Researcher: The target is an immunity protein 35 domain-containing protein from Nocardia, possibly a single domain of it: MWSEAADLELLMDRLAAAGVAMLLRVDVERFDAGRPHWTVLLSGPALYPDNTIRVDAHGLGTGITRGLQRLREHDGDWEWLDDWV

The starting design is an antibody Fv: VH: DVQLQESGPGLVKPSQSLSLTCSVTGYSKPRFLRDSWIRQFPGNKLEWMGYISSGGSTLFNPSLKSRFSITRDTSKNQFFLKLNSVTTEDTATYYCTREAVFNPTKTFWGQGTSVTVSS VL: DIQLTQTTSSLSASLGDRVTISCRASQDVYDEFNWYQQKPDGTVKLLIYYISNLGSGVPSRFTASGSGRDYSLAISNLEQEDIATYFCQQDLNHVPTFGGGTKLEIK

In silico complex, binder last:
């Protein structure tokens, strides 16, 4: 297992423990069109009732960065992210 | 506060190898990091040389071919440059950097160390 | 590789002025575009990331924008500490490249 993949797994588990689901997806249609084809979607109980965070980006790193920035701005205890990223 | 410091010889003869050390202080357990070497030639041009990730993966600028490598000693929070078969065209100021992949506000540069390749 | 061109290599301005530094990419770099500040003593810091976001401790008189191939950095209300060389940088496709730099001087 690549250590970067293991670190991402730990981050995603820590997010889940905080009530946040993270979905990472590449979209073939947007890729073929030269559009932002990575989607990072944050959802789950900590963001309810109506807040999901969706970021579309040309790179996964950019998408995760922006998604976590928006999570930091959401109501809740997100300062622990500074120890992870 | 994170601080990076380059160290190594300032003068290297052509055909020899250049070895530099980057020492990192103030940040002891990083995840999602890229530790890089960047050089600045006379005349200001910056060239990214390559990185080593927190997981040990490397990526190198193709312009350096097989002459360049990065290694690290995580117990000392150090990473290293080795550039083989140097020529006068390798004369530059060498910088080490550390960046958090998912948090660009945690991007740090060393002060730079001047290296001259000359007979 | 992706070439970044800063056609203005040197720029002279007065304290309190507003200046704009331009950078053009050889292809679309989307939001994978950053700016760096190099002080006269050689120290470098990240100024702007992902087109327009301020780096750590960067004052709000710095702003940046761009899309496609054309990007700009603006500095309002110039101060003595802004004497530096400014480099644009792209990070698309994992091999970063830099512009040639624009040296800002206060006259």
């Amino acid at each position: 297992m690549w250590s970067e993949a293991a670190d991402l797994e730990l981050l995603m588990d820590r997010l889940a423990a905080a009530g946040v689901a993270m979905l990472l997806r590449v979209d073939v249609e947007r890729f073929d069109a030269g559009r932002p084809h990575w989607t990072v979607l944050l959802s789950g109980p900590a963001l309810y009732p109506d807040n999901t965070i969706r970021v579309d980006a040309h790179g996964l790193g950019t998408g995760i960065t922006r998604g976590l920035q928006r999570l930091r701005e959401h109501d809740g205890d997100w300062e622990w992210l500074d120890d992870w990223v | 506060d994170v601080q990076l410091q380059e160290s190594g010889p300032g003068l290297v003869k052509p055909s020899q190898s250049l070895s530099l050390t980057c020492s990192v202080t103030g940040y002891s357990k990083p995840r999602f990091l890229r530790d890089s070497w960047i050089r600045q030639f006379p005349g200001n041009k910056l060239e990214w040389m390559g990185y080593i990730s927190s997981g040990g993966s490397t990526l190198f600028n193709p312009s350096l071919k097989s002459r360049f490598s990065i290694t690290r000693d995580t117990s000392k929070n150090q990473f290293f440059l080795k550039l083989n078969s140097v020529t006068t065209e390798d004369t530059a100021t060498y910088y080490c950097t550390r960046e958090a992949v998912f948090n660009p506000t945690k991007t740090f540069w060393g002060q730079g160390t001047s290296v001259t390749v000359s007979s | 590789d992706i070439q970044l061109t800063q056609t203005t290599s040197s720029l002279s301005a007065s304290l309190g002025d507003r200046v704009t530094i331009s950078c053009r990419a050889s292809q679309d770099v989307y939001d994978e575009f950053n700016w760096y500040q190099q002080k006269p003593d050689g120290t470098v810091k990240l100024l702007i990331y992902y087109i327009s976001n301020l780096g750590s401790g960067v004052p709000s008189r710095f702003t940046a924008s761009g899309s496609g191939r054309d990007y700009s950095l603006a500095i309002s209300n110039l101060e003595q500490e802004d004497i530096a060389t400014y480099f644009c940088q792209q990070d698309l496709n994992h091999v970063p490249t830099f512009g040639g730099g624009t040296k800002l001087e206060i006259k």

How does it sit?

Modeller: Structures and binding outcomes here are all computed, with nothing measured. Numbering is sequential along each chain, and binder residues always carry VH or VL.

VH Phe32 and VH Phe102 rest on a largely hydrophobic target patch that includes Leu8, Leu11, Ile64 and Val85. VL Tyr50 lies against Thr62 and Thr65 on a target helix, while VL Asp31 forms a salt bridge with that helix's Arg66.

Researcher: The first round changes VH glycine 55 to arginine in CDR-H2 and VH phenylalanine 102 to tyrosine in CDR-H3. What happens?

Modeller: Computed binding goes down, so the start remains the current lead. Originally, the VH Gly55 backbone hydrogen-bonds to Glu4, and VH Phe102 touches Gly61, Ile64 and Val85. The variant cannot be placed reliably, so contacts cannot show which mutation is responsible.

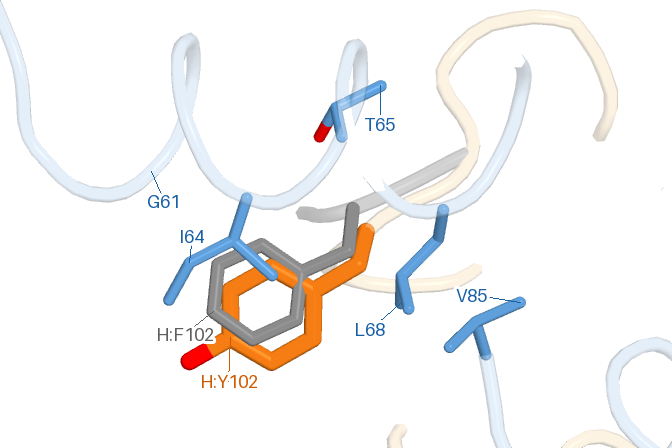
VH phenylalanine 102 (gray) to tyrosine (orange), with target Gly61, Ile64 and Val85 in blue. Dashes in these pictures mark polar contacts in a single prediction; the discussion ignores those that don't recur across predictions.

Researcher: What about VH glycine 55 to alanine, with VL tyrosine 50 to phenylalanine in CDR-L2?

Modeller: This is a better predicted binder and becomes the current lead. VH Ala55 trades the backbone hydrogen bond for packing against Ser3 and Glu4. VL Phe50, lacking the hydroxyl, keeps both threonines and adds Arg66. Either gain in packing could contribute.

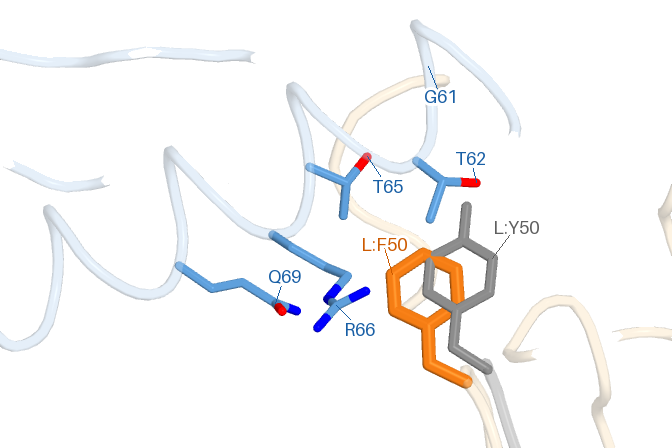
VL tyrosine 50 to phenylalanine, beside target Thr62, Thr65 and Arg66.

Researcher: Next come VH alanine 100 to asparagine, VL phenylalanine 50 to methionine and VL isoleucine 51 to leucine.

Modeller: Computed binding goes up sharply, and all three carry forward. In CDR-H3, VH Asn100 hydrogen-bonds to the backbone of Val85, which alanine only grazes. VL Met50 keeps the helix packing and adds a backbone hydrogen bond with Arg66, perhaps because a flexible chain settles well there. VL Leu51 makes no lasting contact. The individual contributions cannot be separated.

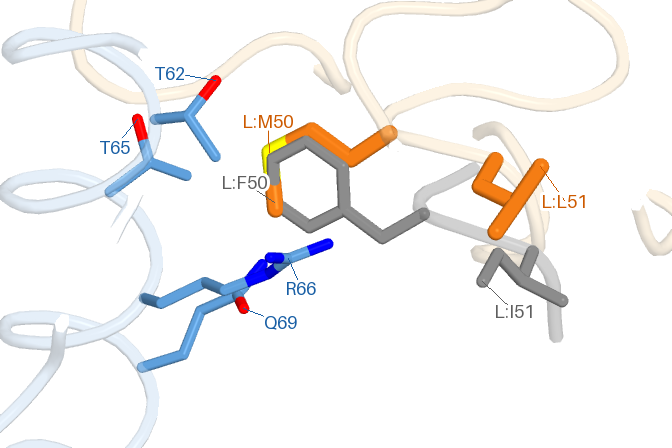
VL phenylalanine 50 to methionine and isoleucine 51 to leucine, with target Thr62, Thr65 and Arg66.

Researcher: And VH serine 57 to lysine in CDR-H2, plus VL methionine 50 to glutamate?

Modeller: The pair is far inferior by the score and is dropped. VL Glu50 gains a salt bridge to Arg66 but stops packing against it and Thr65. Either residue at VH 57 only skims the target. Covering this helix may matter more than pairing with its charge.

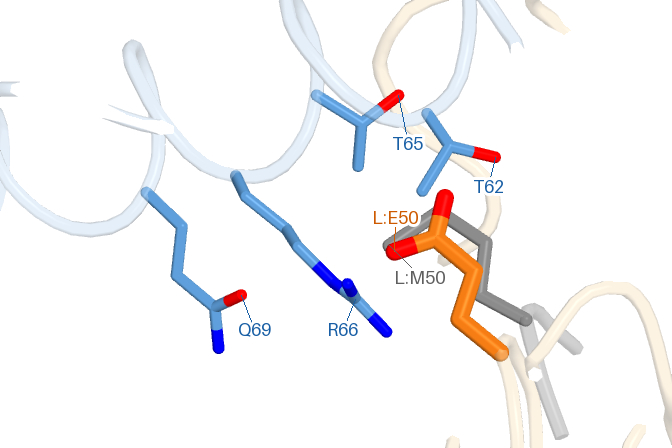
VL methionine 50 to glutamate, near target Thr62, Thr65 and Arg66.

Researcher: What follows from VH phenylalanine 32 to aspartate in CDR-H1, VH serine 53 to leucine in CDR-H2 and VH phenylalanine 102 to histidine?

Modeller: A much poorer predicted binder, so the current lead stays. Between them, the phenylalanines cover Leu10, Leu11, Ile64, Trp84 and Val85. Polar replacements plausibly suit that greasy surface badly, although the variant has no dependable pose to check.

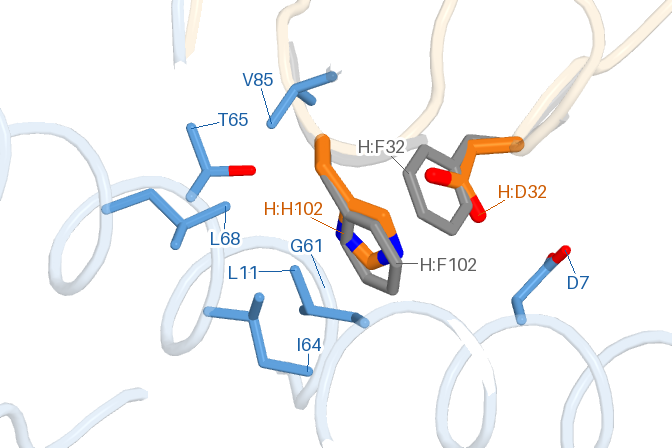
VH phenylalanine 32 to aspartate and phenylalanine 102 to histidine, overlaid on the earlier pose beside target Leu11, Ile64 and Val85.

Researcher: Suppose two positions revert, VH alanine 55 to glycine and VH asparagine 100 to alanine.

Modeller: Computed binding goes down steeply, and neither is kept. VH Gly55 makes backbone hydrogen bonds to Ser3 and Glu4, where alanine by now has no stable contact. However, VH Ala100 lacks the amide that bonds to Val85, and VH Arg31 loses its bond to the Trp84 backbone. A loosened hold on the target's C-terminal end is a likely cause.

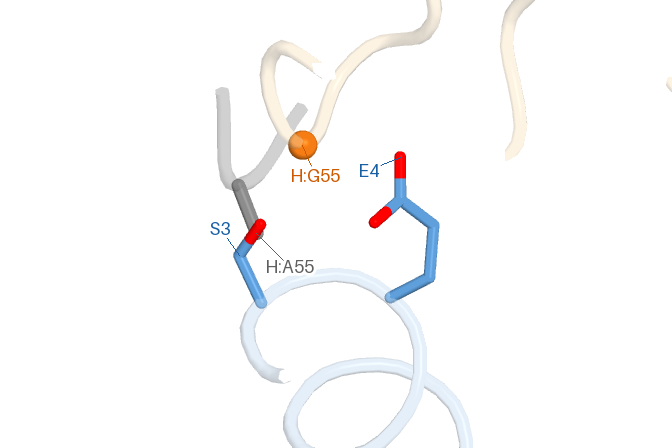
VH alanine 55 to glycine, beside target Ser3 and Glu4.

Researcher: What if VH alanine 55 to glycine comes instead with VL glycine 55 to alanine, in CDR-L2?

Modeller: That is inferior by the score and is set aside. Neither position touches the target consistently, before or after, so contacts do not explain it. The previous round's larger loss hints that VH Asn100 matters.

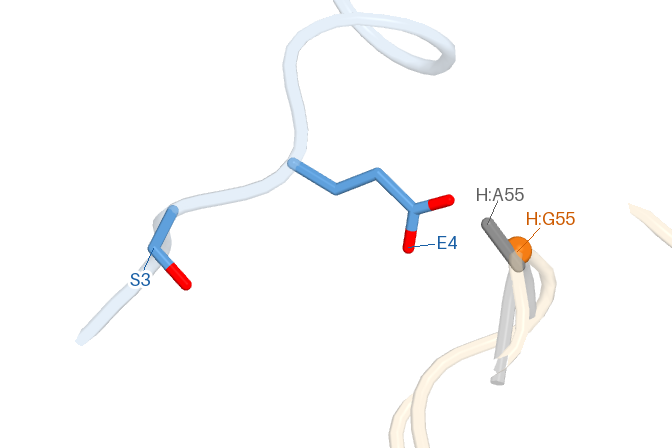
VH alanine 55 to glycine, with target Ser3 and Glu4.

Researcher: How about VH arginine 31 to lysine in CDR-H1, with VH serine 53 to threonine and VH alanine 55 to valine?

Modeller: It is a far poorer predicted binder, leaving the current lead in place. VH Lys31 still leans on Trp84 but loses the hydrogen bond to its backbone, which arginine's longer, branched head may reach more easily. VH Thr53 makes only glancing contact, and VH Val55 meets Ser3. The hydrogen bonds from VH Asn100 and VL Met50 also disappear.

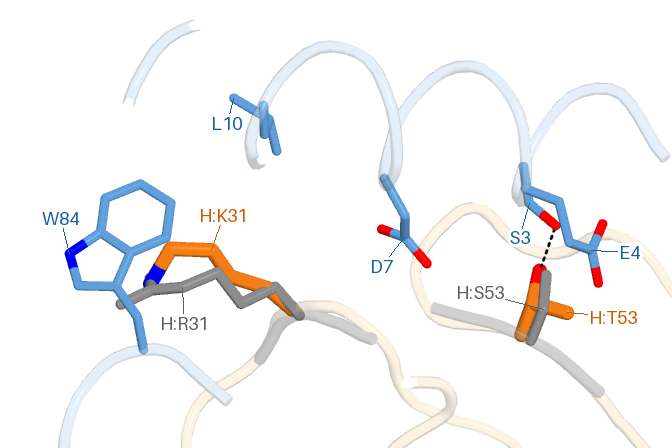
VH arginine 31 to lysine and serine 53 to threonine, with target Ser3, Glu4 and Trp84.

Researcher: In CDR-L3, what do VL leucine 92 to arginine and VL proline 96 to isoleucine do?

Modeller: Computed binding goes up, and both join the current lead. VL Arg92 lies against His58 and hydrogen-bonds to its backbone, whereas leucine has no lasting contact. VL 96 stays unengaged either way. Arginine's reach to this target loop offers an explanation, though an indirect effect of isoleucine remains possible.

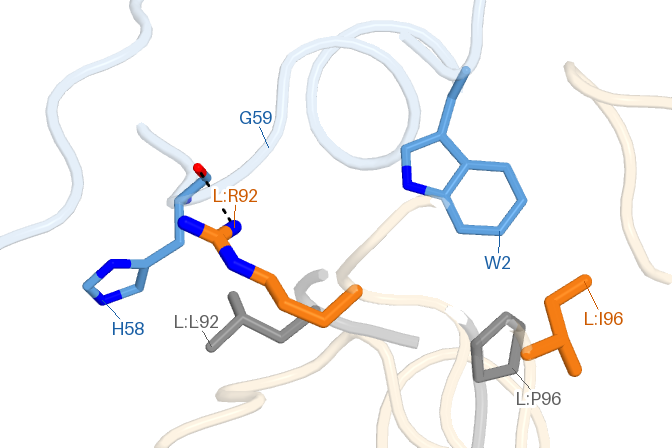
VL leucine 92 to arginine and proline 96 to isoleucine, with target Trp2, His58 and Gly59.

Researcher: Then VH arginine 31 to isoleucine, together with VL methionine 50 to tyrosine?

Modeller: By the score this is inferior, and it is not retained. VH Ile31 preserves packing with Leu10 and Trp84, but its side chain cannot hydrogen-bond. VL Tyr50 exchanges packing against Arg66 for Gly61. New contacts with Asp83 apparently fail to compensate, and the VH Asn100 bond is lost too.

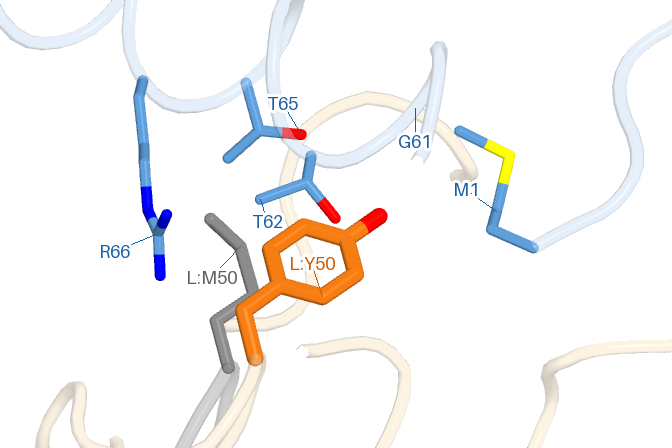
VL methionine 50 to tyrosine, beside target Gly61, Thr62, Thr65 and Arg66.

Researcher: Take VH serine 53 to phenylalanine, VH valine 101 to isoleucine and VH phenylalanine 102 to valine.

Modeller: Computed binding goes down a long way, so the current lead holds. VH Val102 touches Ile64 and Val85 but misses Asp7, Leu11 and Leu68, which the ring reaches. VH Phe53 meets Glu4, while VH Ile101 remains peripheral. The pose shifts, and VH Phe32 leaves Leu10, Trp84 and Val85. Valine may be too small for this patch despite being hydrophobic.

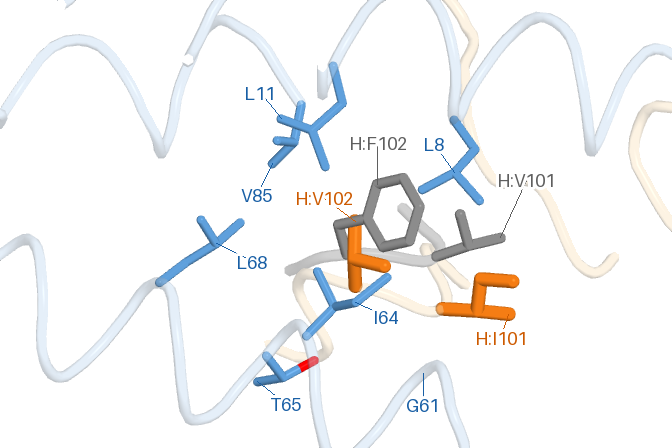
VH phenylalanine 102 to valine and valine 101 to isoleucine, with target Leu11, Ile64, Leu68 and Val85.

Researcher: How does VL methionine 50 to tyrosine fare alongside VL arginine 92 to leucine?

Modeller: The result is a poorer predicted binder and is discarded. VL Tyr50 again keeps the backbone bond with Arg66 but not the packing, and VL Leu92 gives up His58. Either loss could account for it.

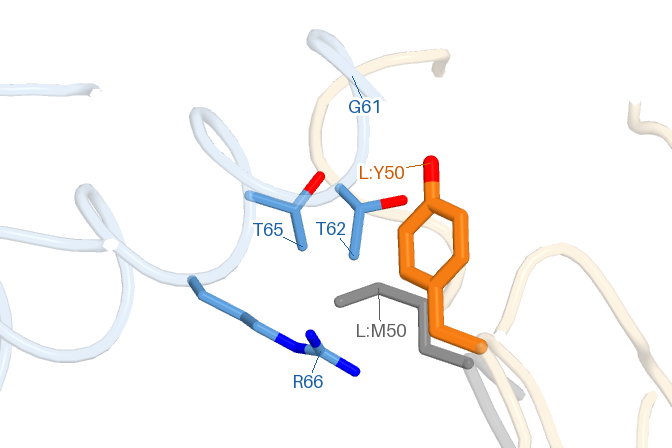
VL methionine 50 to tyrosine, shown with target Gly61, Thr62, Thr65 and Arg66.

Researcher: And VH valine 101 to methionine in CDR-H3, with VL aspartate 91 to glycine in CDR-L3?

Modeller: Computed binding goes down, and the current lead is unchanged. VH Met101, like valine, only brushes the target, and VL 91 has no regular partner there in either form. VH Phe102 loses Asp7 while CDR-H2 gains contacts with Ser3, so the contacts give no clear reason.

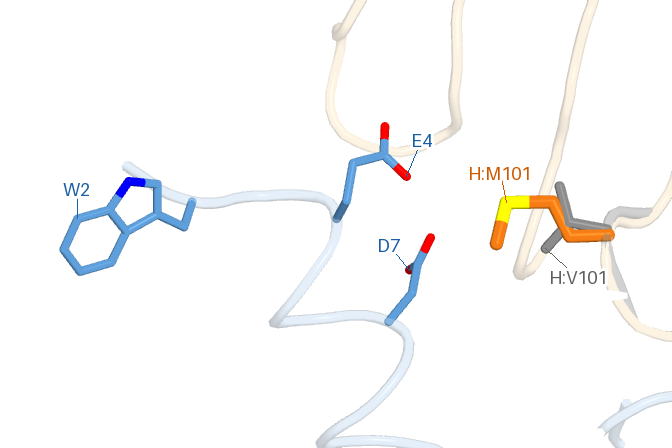
VH valine 101 to methionine, near target Trp2, Glu4 and Asp7.

Researcher: What of VH arginine 34 to glycine in CDR-H1 and VL arginine 92 to serine?

Modeller: The variant is inferior by the score and goes no further. VH Arg34 hydrogen-bonds to the Met1 backbone and VL Arg92 to that of His58. Both bonds vanish, presumably because the replacements are too short, and new contacts with Trp2 seem insufficient to offset this.

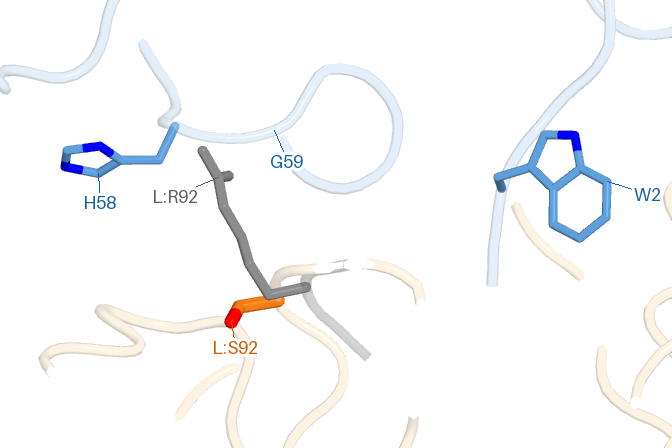
VL arginine 92 to serine, with target Trp2, His58 and Gly59.

Researcher: Another round combines VL tyrosine 30 to threonine in CDR-L1, VL aspartate 91 to tryptophan and VL isoleucine 96 to phenylalanine.

Modeller: That gives a much poorer predicted binder, and none is adopted. VL Thr30 still touches His58, as tyrosine does, but VL Arg92 loses it entirely. Like the residues they replace, the new aromatics do not engage the target. Their bulk may disturb CDR-L3.

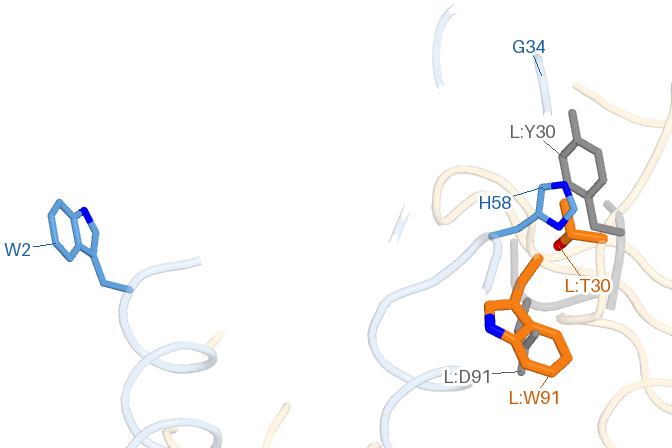
VL tyrosine 30 to threonine and aspartate 91 to tryptophan, with target Trp2, Gly34 and His58.

Researcher: What happens with VH tyrosine 51 to phenylalanine and VH serine 57 to histidine in CDR-H2, plus VL methionine 50 to threonine?

Modeller: Computed binding goes down heavily, and the current lead stands. VL Thr50 merely grazes Thr62, probably lacking methionine's reach along the helix. VH His57 loses serine's hydrogen bond to Glu4, and VH 51 has no persistent contact either way. The binder shifts, losing its bonds from VH Arg31 and VH Asn100.

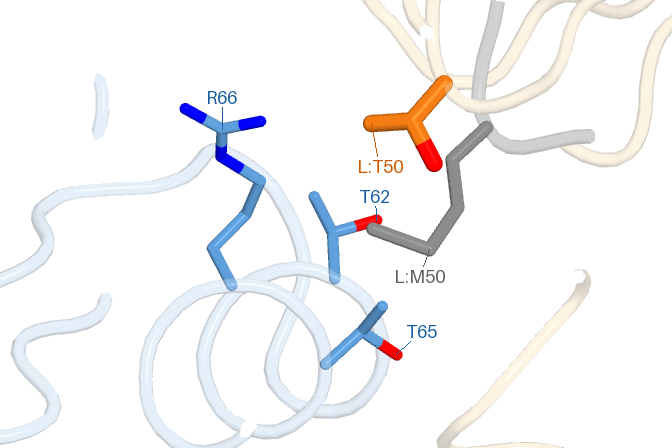
VL methionine 50 to threonine, beside target Thr62, Thr65 and Arg66.

Researcher: Which design is best overall?

Modeller: The one from round nine: VH: DVQLQESGPGLVKPSQSLSLTCSVTGYSKPRFLRDSWIRQFPGNKLEWMGYISSAGSTLFNPSLKSRFSITRDTSKNQFFLKLNSVTTEDTATYYCTRENVFNPTKTFWGQGTSVTVSS VL: DIQLTQTTSSLSASLGDRVTISCRASQDVYDEFNWYQQKPDGTVKLLIYMLSNLGSGVPSRFTASGSGRDYSLAISNLEQEDIATYFCQQDRNHVITFGGGTKLEIK

It carries VH Ala55, VH Asn100, VL Met50, VL Leu51, VL Arg92 and VL Ile96. It is a far better predicted binder than the start, with a confidently modelled interface.

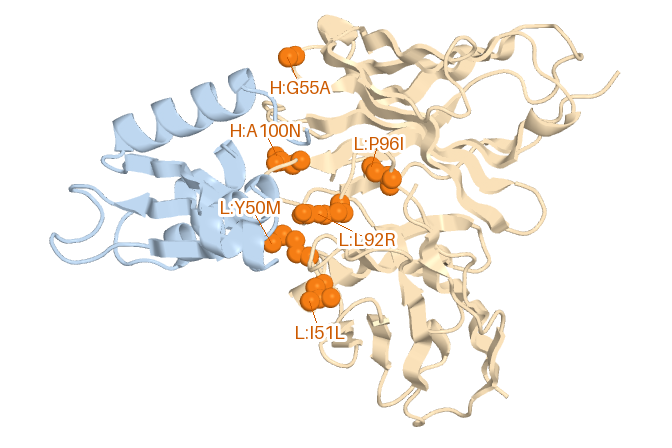
The final complex, with the target pale blue, the binder pale orange and side chains that differ from the start as orange spheres.

Researcher: So what does this target want from a binder?

Modeller: The mutations all come in groups, so preferences at single positions are inferences. The predictions favor phenylalanines at VH 32 and VH 102, covering the hydrophobic patch around Leu11 and Ile64. They also favor a long, flexible, nonpolar methionine at VL 50 across Thr62, Thr65 and Arg66, with VL Asp31 supplying the salt bridge.

Around that core, they favor hydrogen-bond donors that reach the target's backbone: VH Arg31 to Trp84, VH Asn100 to Val85, VH Arg34 to Met1 and VL Arg92 to His58.

They argue against polar or small replacements for the two phenylalanines, against glutamate, threonine or tyrosine at VL 50, and against crowding CDR-L3 with aromatics or shortening the side chains that reach the target's backbone.